User: The target is a type II toxin-antitoxin system RelE/ParE family toxin from unclassified Bacteroidota.

Target sequence: MKRIIYDDNVLDYLDSLIDILFDKEYFSFYESSEKYVDGILDFVEENIFVKSKKVAPKYFNRYGKNLFYIFYKPNKRTTWFIFFQLKDNVYLIKYITNNHVSGSHIRGLKGNSLISL

Starting antibody Fv: VH: QITLKESGPTLVKPTQTLTLTCTFSGFFKFPRNTLDSWIRQPPGKALEWLASINSKDNKNYNPSLKSRLTVTKDTSKNQVVLTMTNMDPVDTATYYCARAQAYVIKYWGQGTLVTVSS VL: DIQMTQSPSSLSTSVGDRVTITCRASQDISYALAWYQQKPGKAPKLLIYDVGYLQRGVASRFSGSGSGTDFTFTISSLQPEDVATYFCQQFNSLPWTFGQGTKLEIK

The two are predicted to dock like this:
């Protein structure tokens, strides 16, 4: 049976993200920040088994070997990238980032371009 | 900083009801595919699974203890409570709460020894 | 219920030695097997899940292999801090069931 396991680092990041989104006033209510982050997890659980996965560039080997990724666009300006290892039926989520993070390696990911025309 | 802590009586008389509380702290607010579980270990013996409750309040019980166990969850207090009726000296064990993610037990409390004697 | 039979029940060996512990399930459990370390007076600590996946923060000297009913846990080079009891556990079906443990000691 296919299963998703989140690495502890990813869960820690997502908890921090809730607080950052609220503290930086991206949302007026803490619950809205929680709902936004919960939406990332909902996307992963609804889509990771069926979406076409991409092979992660070599830069991302620092987060784990043989990584794949999928991407999530909650709006026109933001793309989330979810990196995972896959062995047998286990999808181990190793790293989550987005297109607002600086770096050429982020800009080169599939789904992070205007070319989605 | 992620912790689970069991609380409750350490001495119980035969026939009494045991109530144990597990308090969770430091965990992600929206756990996914989690089972919050009670597991016991009699002195010198193998671990025995007792009960689990998932994030949607679905409960499962060890069939061998089915009529004696109740597990409940209070999400506002981050607590899971085990009730075990009609305690007997053979139920003397260390009782652990635990959290499994996708059926893999990743987190354990420190355990609490419960002694059942007259 | 799925019975988990573990061997040996105890093992005494030297620092630097390779340690092998086996676990057998009474029914096919596919890859749904985990290994735990438990030190005296402490809760179990997850080492390995799904046969061969190392939990975060677990040393690379620990490994696992097998499938179906026969599983092996290995410490490639025993260290003094590895003195503990080791358990296998199946999570293929409820009730979850555990091996009786292997007590590992250093000579």
């Amino acid at each position: 049976m296919k299963r998703i396991i989140y690495d502890d680092n990813v869960l820690d990041y997502l908890d921090s993200l809730i607080d950052i989104l609220f503290d930086k006033e991206y949302f007026s209510f803490y619950e809205s920040s929680e709902k936004y982050v919960d939406g990332i997890l909902d996307f992963v659980e609804e889509n990771i088994f069926v979406k076409s996965k991409k092979v992660a560039p070599k830069y991302f080997n620092r987060y784990g070997k043989n990584l794949f990724y999928i991407f999530y666009k909650p709006n026109k300006r933001t793309t989330w990238f979810i990196f995972f290892q896959l062995k047998d039926n286990v999808y181990l989520i190793k790293y989550i980032t987005n297109n607002h993070v600086s770096g050429s390696h982020i800009r080169g990911l599939k789904g992070n371009s205007l070319i989605s025309l | 900083q992620i912790t689970l802590k069991e609380s409750g009586p350490t001495l119980v008389k035969p026939t009494q009801t045991l109530t144990l509380t597990c308090t969770f702290s430091g965990f992600f607010k929206f756990p996914r595919n989690t089972l919050d579980s009670w597991i016991r270990q009699p002195p010198g013996k193998a671990l025995e699974w007792l009960a689990s409750i998932n994030s949607k309040d679905n409960k499962n019980y060890n069939p061998s203890l089915k009529s004696r166990l109740t597990v409940t969850k209070d999400t506002s207090k981050n607590q899971v409570v085990l009730t075990m009726t009609n305690m007997d000296p053979v139920d003397t064990a260390t009782y652990y709460c635990a959290r499994a993610q996708a059926y893999v037990i990743k987190y354990w409390g420190q355990g609490t020894l419960v002694t059942v004697s007259s | 219920d799925i019975q988990m039979t573990q061997s040996p029940s105890s093992l005494s060996t030297s620092v630097g030695d390779r340690v092998t512990i086996t676990c057998r399930a009474s029914q096919d459990i596919s890859y749904a097997l985990a290994w735990y370390q438990q030190k005296p007076g402490k809760a179990p600590k997850l080492l390995i899940y799904d046969v061969g996946y190392l939990q975060r923060g677990v040393a690379s000297r620990f490994s696992g292999s097998g499938s179906g009913t026969d599983f092996t846990f290995t410490i490639s080079s025993l260290q003094p801090e590895d003195v503990a009891t080791y358990f296998c556990q199946q999570f293929n079906s409820l009730p979850w069931t555990f091996g009786q443990g292997t007590k590992l000691e250093i000579k």

All structures and effects on binding discussed here are computed predictions, not laboratory measurements.

The first round is H:R32L+L:Y53G, with each chain numbered sequentially, H: and L: marking the heavy and light chains, and target residues unprefixed. How does it fare?

Reply: It is a poorer predicted binder than the start, which remains the baseline. H:R32, in CDR-H1, forms salt bridges with D38, D42 and E45 on a target helix, and leucine has no charge to offer them. L:Y53, in CDR-L2, lies against K87 and hydrogen-bonds to its backbone, whereas glycine has no side chain. The variant cannot be placed reliably, and either loss could be responsible.

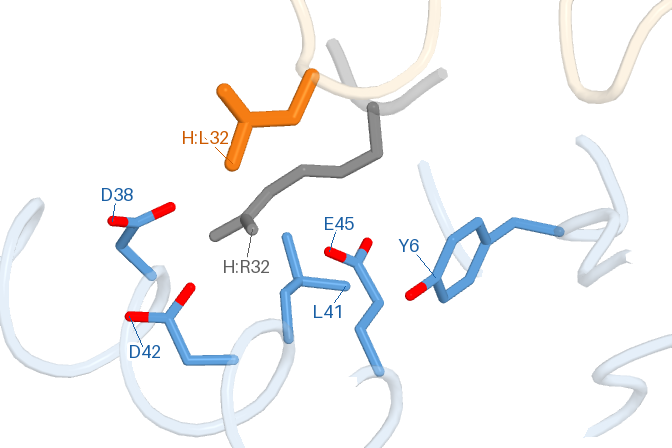
H:R32L is overlaid on the earlier pose near Y6, D38, L41, D42 and E45, with the old side chain gray, the new one orange and target residues blue. Dashes in these pictures mark polar contacts in a single prediction; the text goes by what most predictions agree on, which may be fewer bonds.

User: What does L:G52D do?

Reply: It gives a better predicted binder and becomes the baseline. The glycine in CDR-L2 has no lasting contact with the target, while aspartate forms a salt bridge with K87. That added charge pair probably explains the gain.

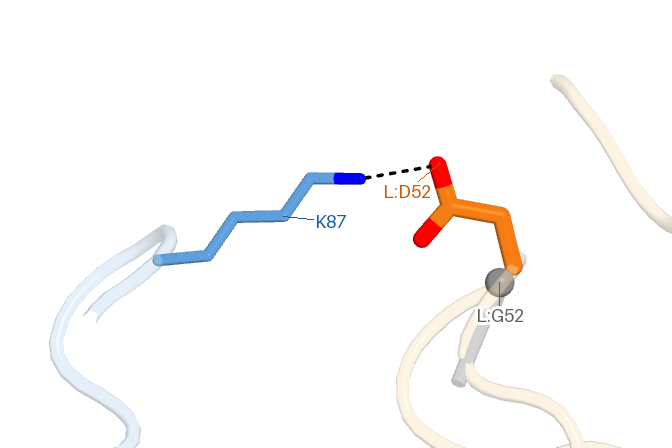
L:G52D is shown with K87.

User: And H:V104T+L:F91T?

Reply: By the model, this variant is far less likely to bind. In the baseline, H:V104 in CDR-H3 only grazes R3 and I5, while L:F91 in CDR-L3 rests against R3. An aromatic ring offers arginine a broad surface that threonine lacks. Losing it may matter, but there is no dependable structure, and the two mutations are not tested separately.

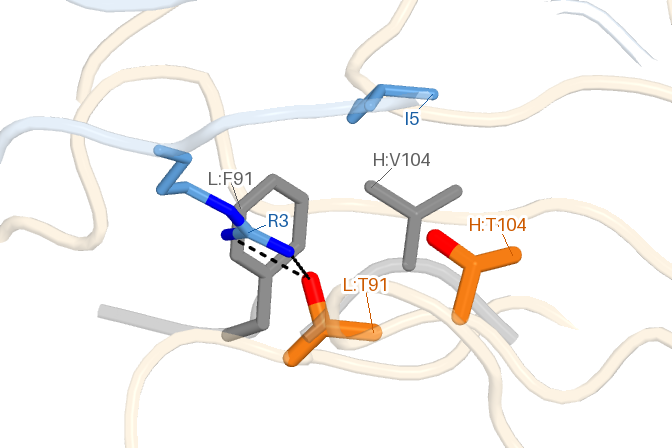
L:F91T and H:V104T are shown with R3 and I5.

User: What happens with L:D50S?

Reply: The result is a much poorer predicted binder. L:D50, in CDR-L2, makes a salt bridge with R3, which neutral serine cannot keep. The model finds no convincing arrangement for the variant, suggesting that a negative charge facing R3 is a key anchor.

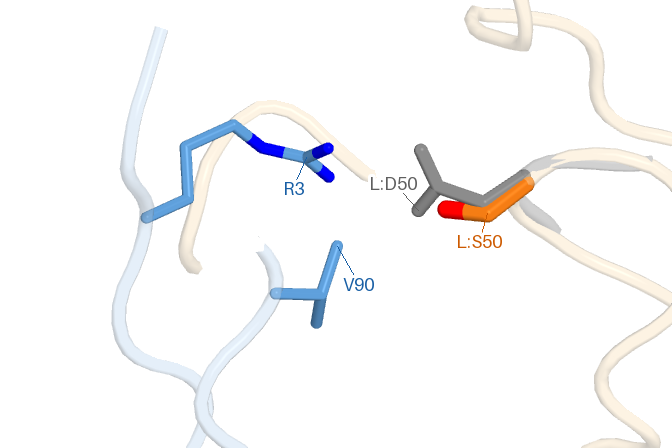
L:D50S is overlaid on the earlier pose beside R3 and V90.

User: How does H:K106L+L:R56L compare?

Reply: It is far less likely to bind than the baseline, by the model. H:K106, in CDR-H3, hydrogen-bonds to the backbone of Y6 and pairs with D8. L:R56, in CDR-L2, pairs with D7 and touches N9. The variant's placement is uncertain, but leucines would presumably leave these acidic residues without their positive partners. This round alone cannot divide the blame.

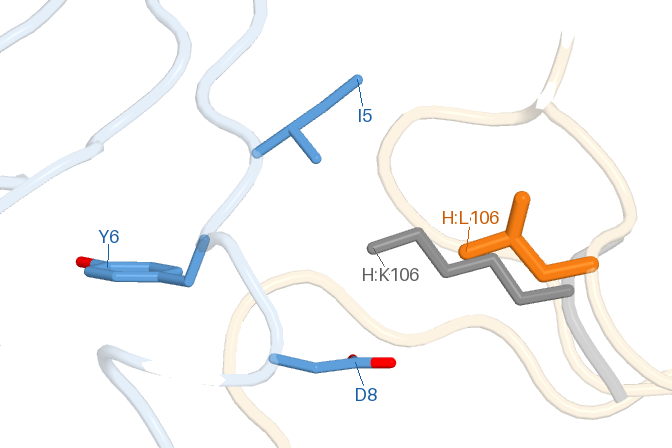
H:K106L is shown with I5, Y6 and D8.

User: What about H:F28Y+L:R56S?

Reply: Predicted binding is about the same, so the baseline stays. H:F28, in CDR-H1, sits against D8, L11 and D12, and tyrosine keeps those contacts while reaching D15. L:S56 replaces the salt bridge to D7 with a hydrogen bond and loses the N9 contact. Unless the two effects cancel, the arginine's charge is dispensable, which hints that H:K106 is the larger loss in the previous round.

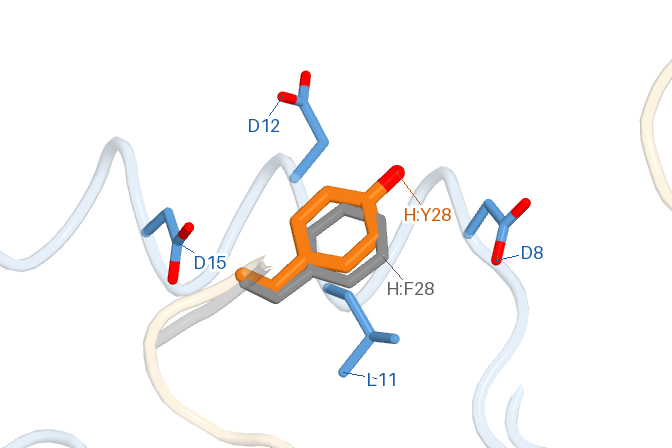
H:F28Y is shown with D8, L11, D12 and D15.

User: What comes of H:V104I+L:Y53F?

Reply: The model finds it about as likely to bind as the baseline, and it is not kept. H:I104 brushes R3 and I5 as lightly as valine does. L:F53 gives up the hydrogen bond to the K87 backbone, but its ring still lies against K87 and V90. Both mutations preserve the hydrophobic character of their sites, which may be why little changes.

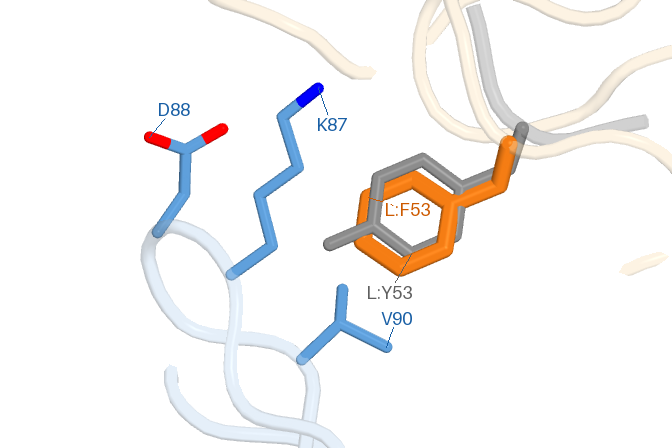
L:Y53F is shown with K87, D88 and V90.

User: And L:Y53F by itself?

Reply: It is a comparable predicted binder, leaving the baseline in place. The ring again keeps K87 and V90 without the hydrogen bond, and elsewhere H:F30 loses touch with L14. With the mutation isolated, the tyrosine hydroxyl appears to contribute little.

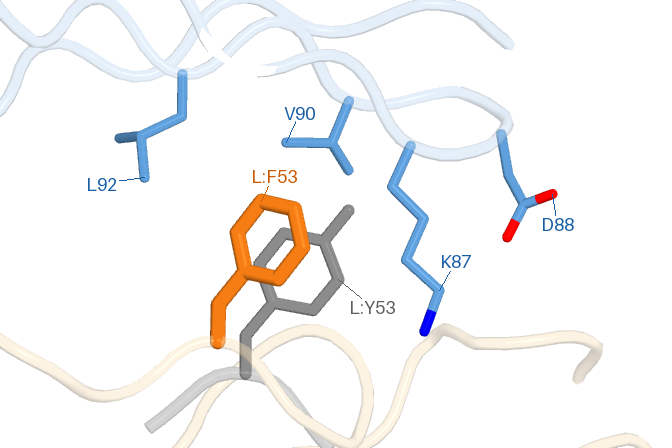
L:Y53F is shown with K87, D88, V90 and L92.

User: How does H:N33K+H:Y107K do?

Reply: This pair makes a far poorer predicted binder. H:N33, in CDR-H1, only skims I4 and E45, while H:Y107, in CDR-H3, hydrogen-bonds to D8. Lysines near acidic residues might seem a good match, yet no reliable complex emerges. Losing the tyrosine or crowding position H:33 could each be the cause, so opposite charge alone is a weak guide.

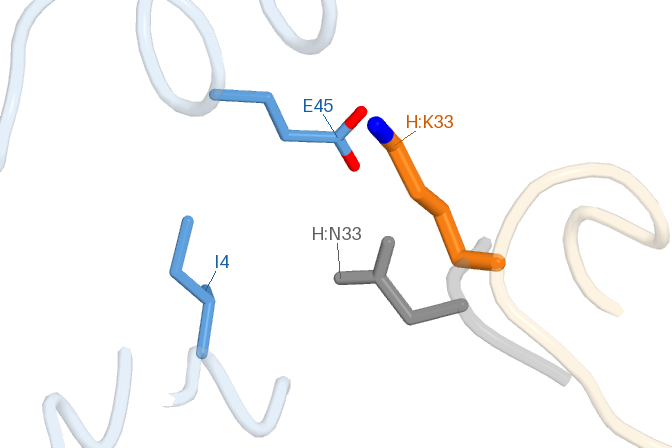
H:N33K is overlaid on the earlier pose near I4 and E45.

User: What is the effect of H:A100S+L:Y53F?

Reply: The modelled likelihood of binding is essentially unchanged, and so the baseline holds. Position H:100, in CDR-H3, makes no consistent target contact as either alanine or serine. L:F53 again lacks the backbone hydrogen bond and here touches L92 as well as K87 and V90, with no evident benefit.

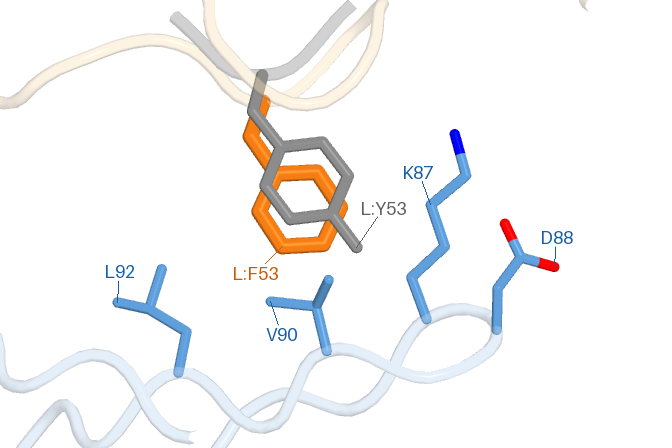
L:Y53F appears beside K87, D88, V90 and L92.

User: What about H:F28S?

Reply: Binding becomes less likely, by the model. Phenylalanine covers D8, L11 and D12 along a target helix, and with serine the antibody has no well-defined position on the target. Since tyrosine is tolerated in an earlier pair, this site seems to need a large ring, with or without a hydroxyl.

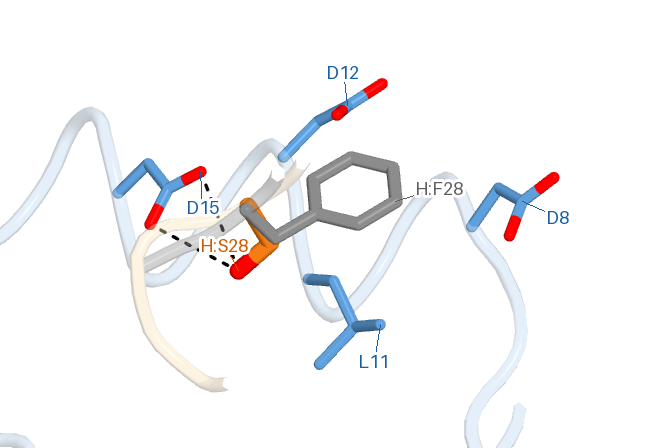
H:F28S is shown with D8, L11, D12 and D15.

User: And H:R32Y?

Reply: That is a poorer predicted binder than the baseline. Besides its salt bridges to D38, D42 and E45, H:R32 hydrogen-bonds to the D38 backbone and leans on Y6 and L41. The tyrosine's contacts cannot be read with confidence, but it supplies bulk without charge. As with leucine in the first round, that appears to suit this acidic patch badly.

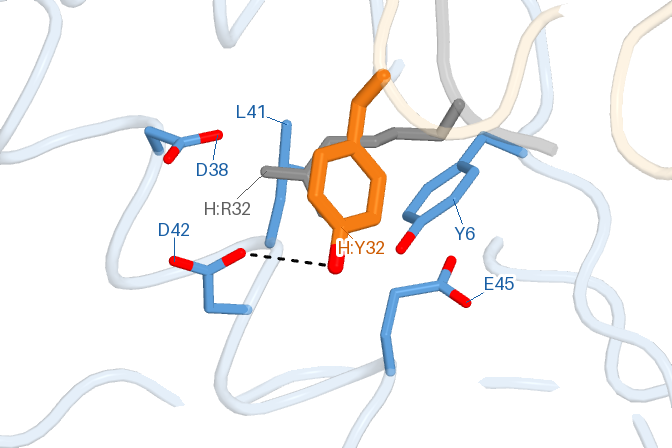
H:R32Y is shown with Y6, D38, L41, D42 and E45.

User: How does H:L35E+L:Y53F turn out?

Reply: It is more likely to bind, by the model, and both mutations join L:G52D in the baseline. Position H:35, in CDR-H1, has no stable target contact before or after. L:F53 touches K87, V90 and L92, while elsewhere H:Y103 gains contact with R3 and H:F30 loses L14. Because L:Y53F alone is neutral, the comparison points to H:L35E or the combination, though the contacts do not explain how.

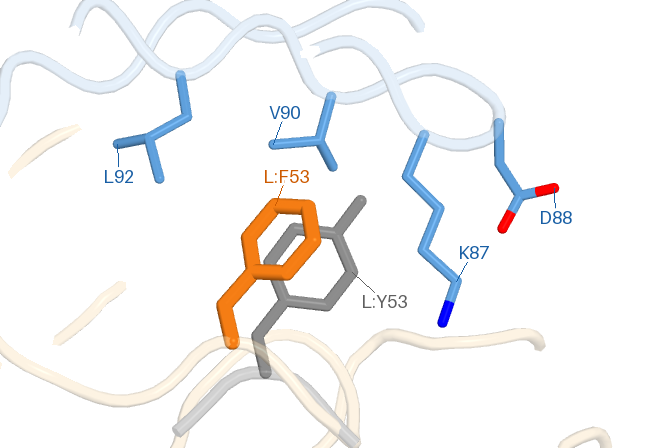
L:Y53F is drawn with K87, D88, V90 and L92.

User: What does H:P31M+H:Y103F give?

Reply: A far better predicted binder, which becomes the baseline. H:P31, in CDR-H1, has no persistent target contact, and methionine just reaches L11. In CDR-H3, H:F103 lies against M1 and R3 as the tyrosine does.

More changes elsewhere. H:F30 regains L14, L:D50 adds a backbone hydrogen bond with K87, and L:R56 shifts its packing from N9 to D8, while L:F53 loses V90. Replacing proline may let CDR-H1 settle differently, or removing the hydroxyl may suit the surface near M1, but neither mutation can be credited alone.

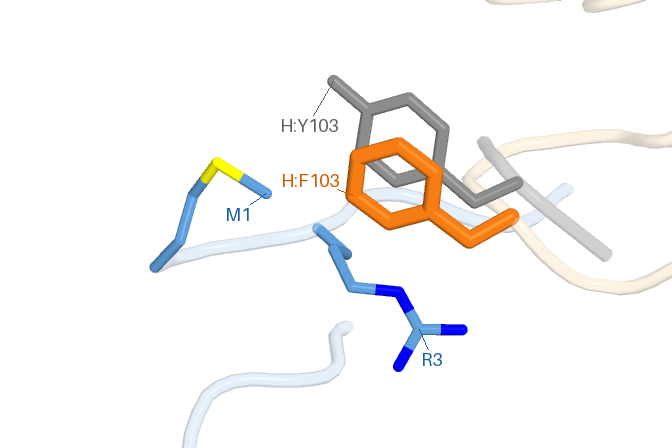
H:Y103F is shown with M1 and R3.

User: Which variant ranks highest overall?

Reply: The one carrying H:P31M+H:L35E+H:Y103F+L:G52D+L:Y53F. It is a far better predicted binder than the start, and its interface is modelled with confidence.

Its sequence: VH: QITLKESGPTLVKPTQTLTLTCTFSGFFKFMRNTEDSWIRQPPGKALEWLASINSKDNKNYNPSLKSRLTVTKDTSKNQVVLTMTNMDPVDTATYYCARAQAFVIKYWGQGTLVTVSS VL: DIQMTQSPSSLSTSVGDRVTITCRASQDISYALAWYQQKPGKAPKLLIYDVDFLQRGVASRFSGSGSGTDFTFTISSLQPEDVATYFCQQFNSLPWTFGQGTKLEIK

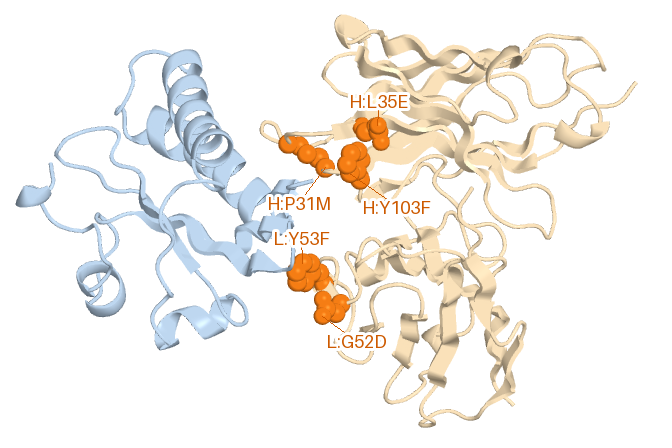
The whole final complex is shown with the target pale blue, the binder pale orange and side chains that differ from the start as orange spheres.

User: What does this target want from a binder?

Reply: The predictions favor charges matched to particular patches. On the basic side, they favor aspartate at L:50 for R3 and at L:52 for K87. On the acidic side, they favor arginine at H:32 for D38 and D42. H:K106 and H:Y107 at D8 also look worth keeping, though that evidence comes from paired mutations.

Aromatic rings supply much of the modelled packing: H:F28 against L11, H:F30 against L14, I18, V37 and L41, and H:F103 and L:F91 against R3. Of these, H:F30 is never varied. At L:53, phenylalanine and tyrosine serve about equally beside K87. The top variant also has H:M31 and H:E35, which make little or no target contact and whose separate contributions are unresolved.

The predictions disfavor removing the charge at H:32 or L:50 and shrinking H:28 to serine. They also argue against the paired threonines at H:104 and L:91, leucines at H:106 and L:56, and lysines at H:33 and H:107.